# Designing a minibinder against an L-PSP-like protein

A tryptophan sits in a β-strand at the heart of this site, flanked by hydrophobic side chains, with an arginine and a glutamate nearby. The target is an endoribonuclease L-PSP/chorismate mutase-like protein from the leotiomyceta fungi, possibly just one domain of it. All structures and binding effects here are computed, not observed.

Target: MPIKGGWDPNTGEFYKEINAQIDQAFANVDLALKTAGGKGWSQVYRVNSYHVPINNEALEAMVRNFRKWMPDHEPLWTCVGVTRLGEDDMRVEIEVVAHDPK

Starting binder: ENVRVTAEIIDDWVVISLLNLDTGQLIMVFVSKNQVRAETEQPFEDGVPILVEYERDGNDIYVRVIINGVDVYDFRLRD

The 79-residue binder pairs its third strand with the target's, making backbone hydrogen bonds to Trp77, Cys79 and Gly81. Each candidate mutates the reference, the best binder so far. Residues belong to the binder unless labelled as the target's.

## Leu26Gln and Tyr73His

Leu26, in strand 3, rests against target Ile54, while Tyr73, in strand 7, touches target Leu76 and hydrogen-bonds to target Thr78. Against the reference, this candidate likely loses heavily on binding. Gln26 keeps its contacts but puts a polar group against a greasy one, and His73 loses target Thr78. Either could be costly.

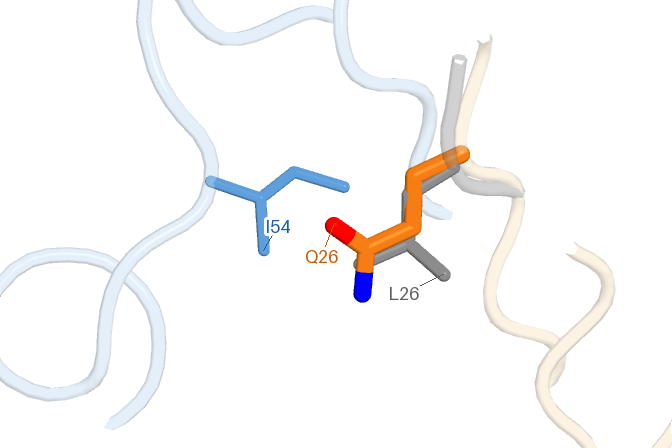
Leu26Gln beside target Ile54, with the old side chain gray, the new one orange and target residues blue. The close-ups each come from a single predicted structure, whose polar contacts are dashed; a bond that most other predictions lack is treated as absent in the text.

## Met28Arg and Gln35Leu

Met28, in strand 3, covers target Ile54 and Leu59, and the loop residue Gln35 touches target Leu76. The variant is predicted to associate less readily. Leu35 keeps its partner, but Arg28 abandons both, plausibly because a charge suits that hydrophobic patch poorly.

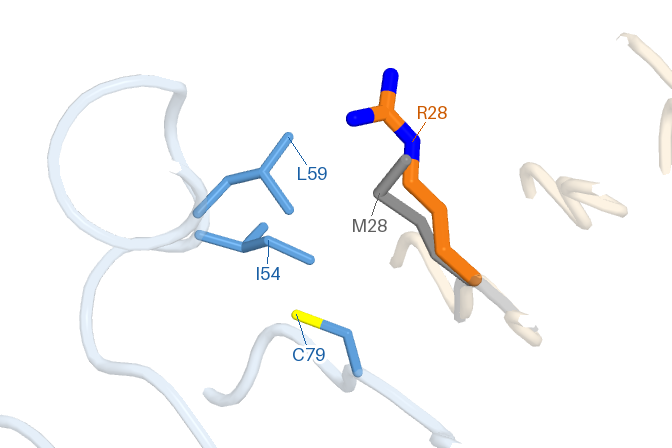
Met28Arg with target Ile54, Leu59 and Cys79.

## Gln25Phe and Ile27Arg

These strand 3 residues both graze target Val80. The computed verdict is strongly destabilizing for binding. No reliable bound structure emerges, so the cause is unclear, though bulkier side chains might crowd the paired strands.

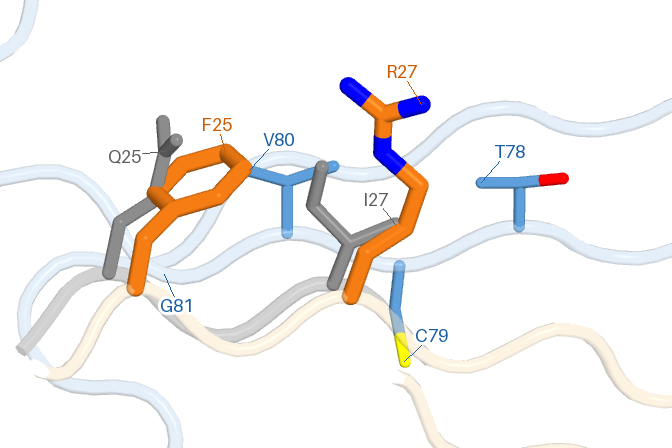
Gln25Phe and Ile27Arg near target Thr78, Cys79, Val80 and Gly81.

## Met28Tyr and Phe75Leu

Met28 lies on target Ile54 and Leu59, and Phe75, in strand 7, on target Arg46 and Asn48. The pair is expected to hinder binding. Tyr28 retains its contacts, while Leu75 trades its partners for target Thr78. Losing a flat ring against arginine may hurt, as may losing methionine's flexibility.

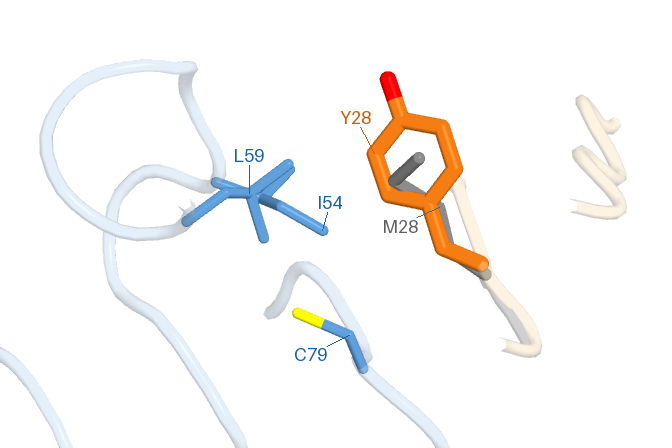
Met28Tyr with target Ile54, Leu59 and Cys79.

## Asn34Val and Leu77Lys

Asn34 hydrogen-bonds from a loop to target Glu74, and Leu77, in strand 7, contacts target Thr78 and Val80. With both mutations installed, the model predicts an inferior binder. Valine cannot make that bond, Lys77 shifts to target Tyr50, and Asp12 now sits near the like-charged target Glu74. Each may contribute.

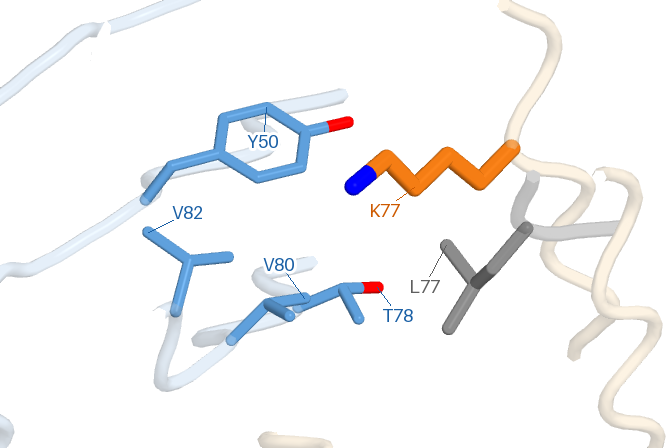
Leu77Lys among target Tyr50, Thr78, Val80 and Val82.

## Phe30Val and Ser32His

Along strand 3, Phe30 lies against target Trp77 and Cys79, and Ser32 against target Glu74. This candidate likely loses to the reference on binding. His32 keeps its neighbor, but Val30 no longer reaches target Cys79, suggesting an underfilled patch. The hydrogen bonds from Asn34 and Tyr73 also disappear.

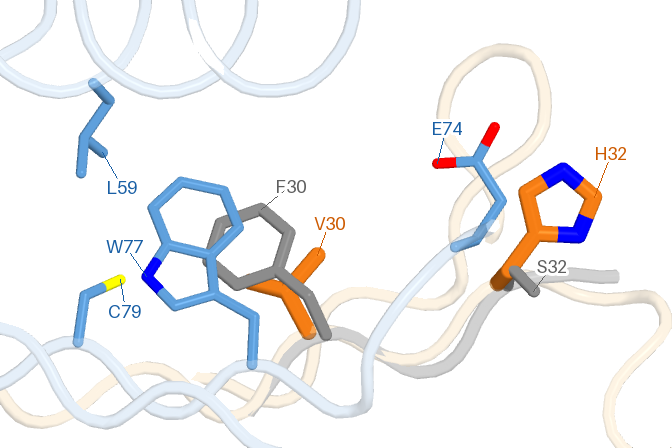
Phe30Val and Ser32His with target Leu59, Glu74, Trp77 and Cys79.

## Phe30Arg and Asp74Phe

Phe30 covers target Trp77 and Cys79, while Asp74, in strand 7, just brushes target Arg46. Association is predicted to be far weaker. The model finds no dependable pose, but charging a hydrophobic contact and removing an acid near arginine are both plausible penalties.

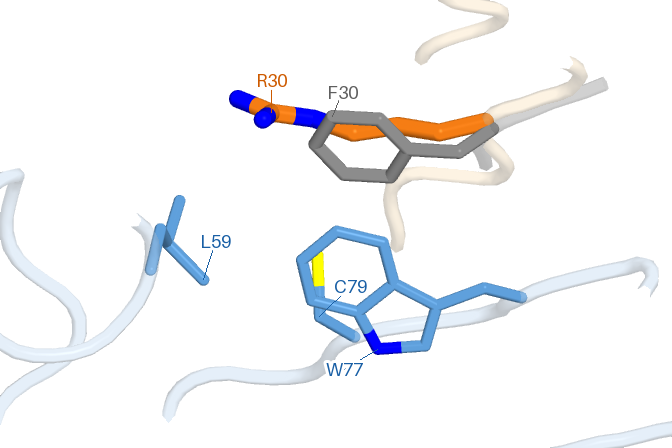
Phe30Arg with target Leu59, Trp77 and Cys79.

## Ile16Val and Thr40Asp

Neither Ile16, in strand 2, nor Thr40, in strand 4, touches the target consistently. The computed verdict is stabilizing for binding, and this candidate becomes the reference.

Val16 stays off the interface, while Asp40 forms a salt bridge with target Arg46 and a hydrogen bond with target Thr78. That complementary charge is the likeliest explanation, although neither mutation is tested alone. Gln25 also bonds to the backbone of target Gly81, and Ile27 settles against target Val80. The Asn34 bond and the Tyr73 contacts are lost, so they seem dispensable.

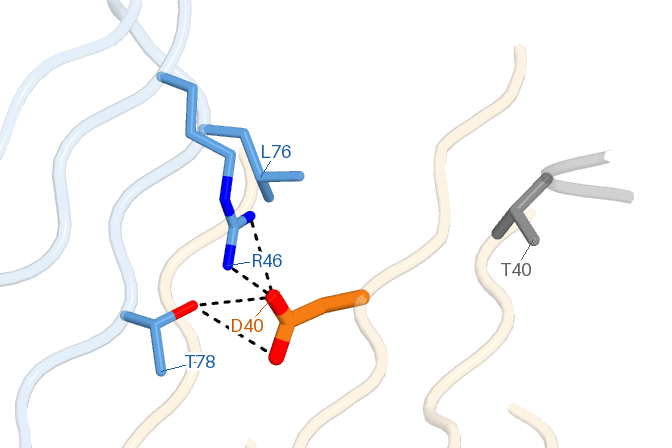
Thr40Asp near target Arg46, Leu76 and Thr78, with the old binder overlaid on the new pose.

## Leu26Phe and Ile27Val

Leu26 meets target Ile54, and Ile27 meets target Val80. These mutations are expected to hinder binding severely. Both contacts survive and only the Gln25 hydrogen bond goes, which hardly explains so large a drop.

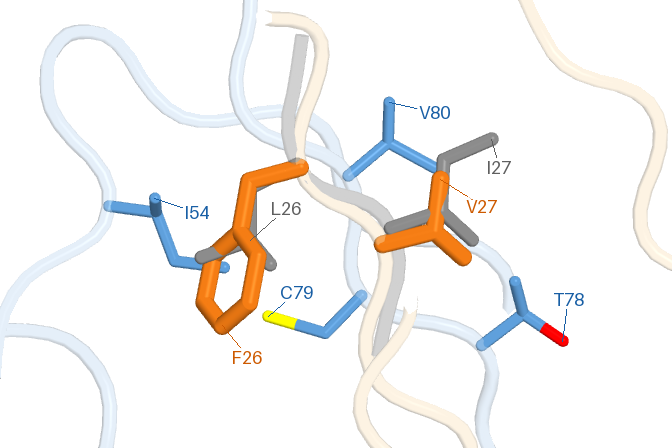
Leu26Phe and Ile27Val with target Ile54, Thr78, Cys79 and Val80.

## Leu26Arg and Ile27Gln

The same hydrophobic neighbors of target Ile54 and Val80 now turn polar. The result is predicted to be a far inferior binder. Arg26 keeps its backbone bond but leaves target Ile54, while Gln27 lies on target Thr78 and Val80. Strand pairing apparently needs suitable side chains too.

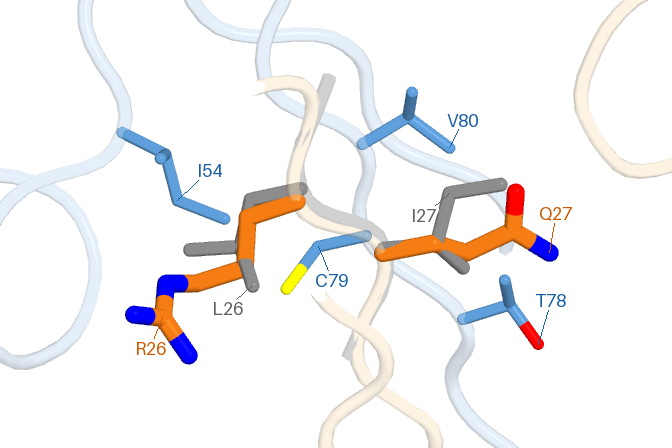
Leu26Arg and Ile27Gln with target Ile54, Thr78, Cys79 and Val80.

## Ser32Asn and Gln42Met

Ser32 touches target Glu74, and the loop residue Gln42 skims target Arg46, Thr78 and Val80. Against the reference, the pair likely loses on binding. Asn32 gains a hydrogen bond to that glutamate, while Met42 only grazes target Thr78. A polar residue may suit position 42 better.

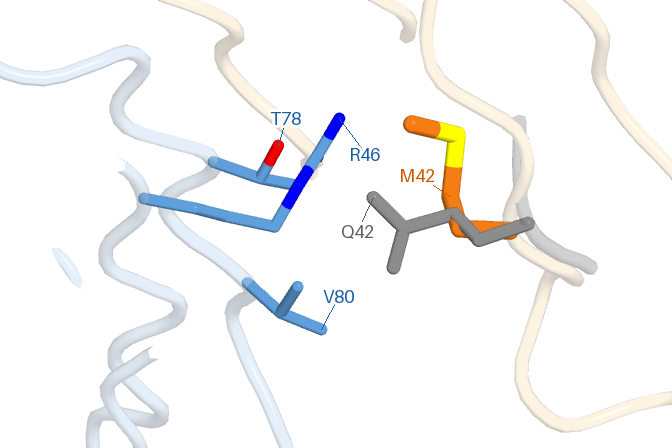
Gln42Met near target Arg46, Thr78 and Val80.

## Gln25Trp and Glu45Arg

Gln25 bonds to the backbone of target Gly81, while Glu45, in a loop, scarcely reaches target Thr83. The variant is predicted to associate much less readily. No trustworthy pose results, as with the earlier candidate carrying Phe25. Rings may fit badly here, though the charge reversal could also matter.

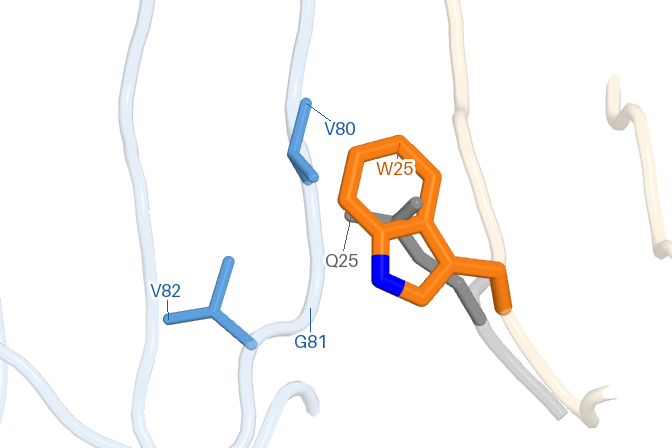
Gln25Trp beside target Val80, Gly81 and Val82.

## Asp12Ile and Phe30Tyr

Asp12, in a loop, has no stable partner, while Phe30 sits on target Trp77 and Cys79. The modelled effect on binding is strongly destabilizing. Ile12 reaches target Glu74 and Tyr30 keeps the ring's contacts, but Asp40 loses its salt bridge and hydrogen bond, and Gln25 its bond too. Accommodating the extra hydroxyl may shift the binder.

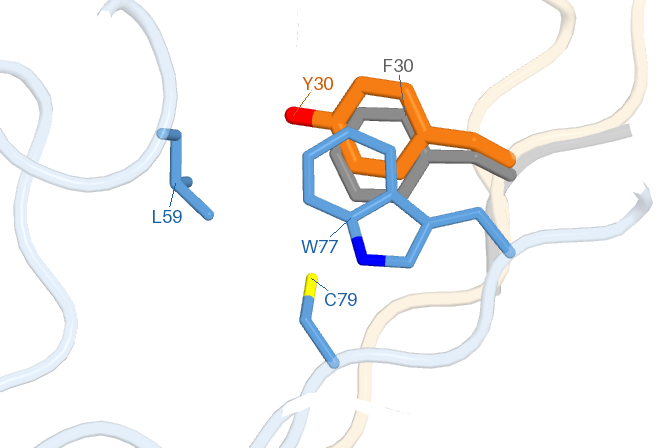
Phe30Tyr with target Leu59, Trp77 and Cys79.

## Met28Phe and Glu45Asp

Met28 spans target Ile54 and Leu59, and Glu45 lightly touches target Thr83. The pair is expected to hinder binding greatly. Phe28 preserves its contacts and Asp45 has no lasting ones, which explains little. As with Tyr28, a rigid ring may fit less well than methionine.

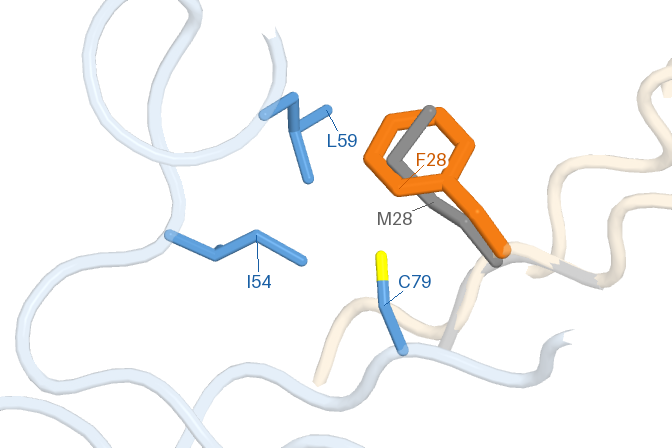
Met28Phe with target Ile54, Leu59 and Cys79.

## Leu26Tyr and Val29Leu

Leu26 leans on target Ile54, while Val29, also in strand 3, grazes target Leu76, Trp77 and Thr78. The model predicts a much inferior binder. Tyr26 holds its contacts, Leu29 meets target Thr78, and Asp12 gains a salt bridge to target Arg67. As with Phe26, the Gln25 bond vanishes, perhaps reflecting a poorer fit.

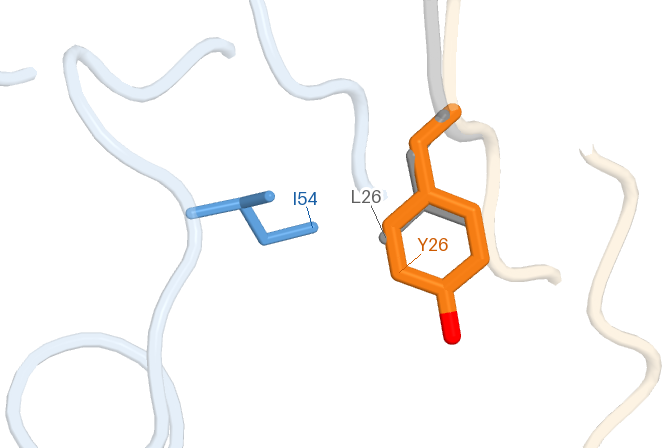
Leu26Tyr beside target Ile54.

## Leu26Ile and Ile27Thr

Leu26 and Ile27 contact target Ile54 and Val80, respectively. This candidate likely loses to the reference by a wide margin. Thr27 keeps its partner, but Ile26 does not, and the Gln25 and Asp40 bonds break. Even leucine's isomer comes with a loss, suggesting that shape matters as well as hydrophobicity.

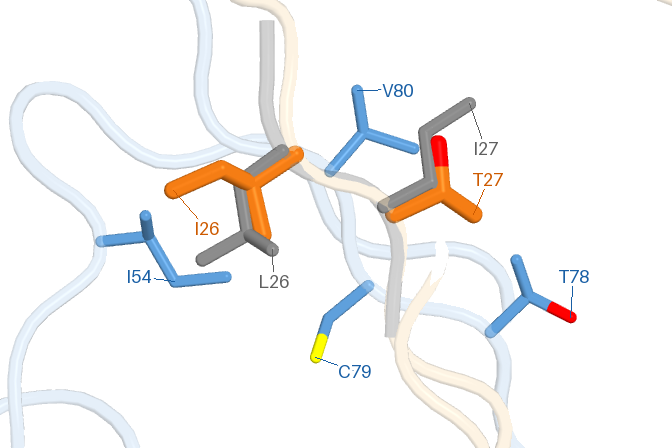
Leu26Ile and Ile27Thr with target Ile54, Thr78, Cys79 and Val80.

## Gln35Phe and Val70Asp

Gln35 now only brushes target Glu74, Pro75 and Leu76, and Val70, in strand 7, has no regular target contact. The variant is predicted to associate more readily and becomes the reference.

Phe35 rests on target Pro75 and Leu76, nonpolar surfaces that suit a ring, while Ser32 and Asn34 both gain hydrogen bonds to target Glu74. The ring plausibly anchors this loop. Asp70 stays clear of the target, but an indirect contribution remains possible.

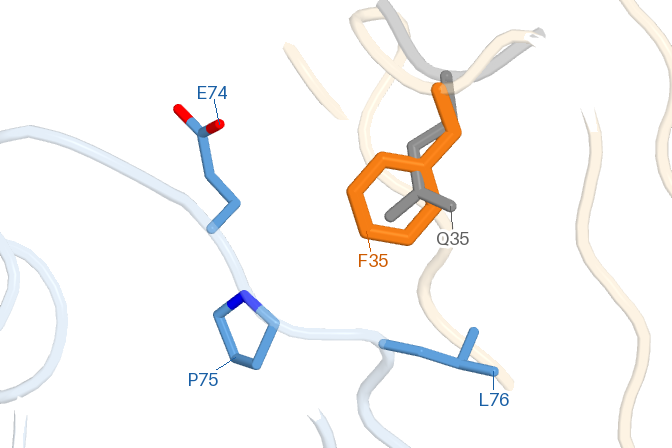
Gln35Phe with target Glu74, Pro75 and Leu76.

## The resulting design

The best design carries Ile16Val, Gln35Phe, Thr40Asp and Val70Asp. It is predicted to bind far better than the starting binder, with a confidently modelled interface.

Final binder: ENVRVTAEIIDDWVVVSLLNLDTGQLIMVFVSKNFVRAEDEQPFEDGVPILVEYERDGNDIYVRVIINGDDVYDFRLRD

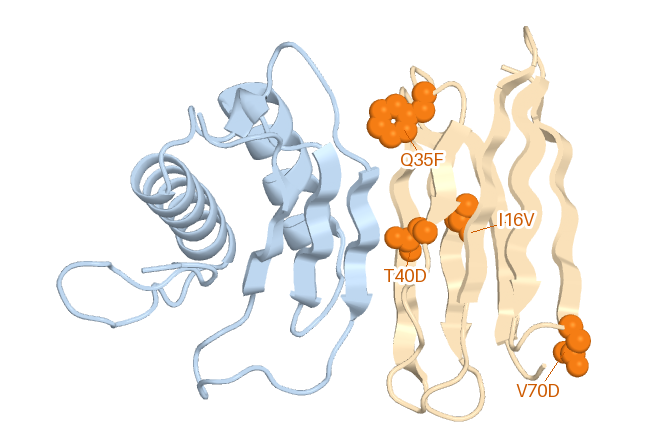
The whole complex, with the target pale blue, the binder pale orange and the side chains that differ from the start as orange spheres.

## What this target wants

The predictions favor strand pairing through binder positions 26, 28 and 30, backed by well-fitted hydrophobic side chains: leucine against target Ile54, methionine against target Leu59, and phenylalanine against target Leu59, Trp77 and Cys79. Ile27 and Val31 cover target Val80 and Leu76.

Around that core, they favor an acid at 40 for target Arg46 and Thr78, and a ring at 35 for target Pro75 and Leu76. Polar side chains supply hydrogen bonds: Ser32 and Asn34 to target Glu74, Gln25 to target Gly81, and Gln42 to target Asn48.

They disfavor arginine at 26, 27, 28 or 30, rings at 25, 26 or 28, and even conservative swaps of Leu26 or Phe30. Because every candidate carries a pair of mutations, these preferences remain inferences about the individual positions.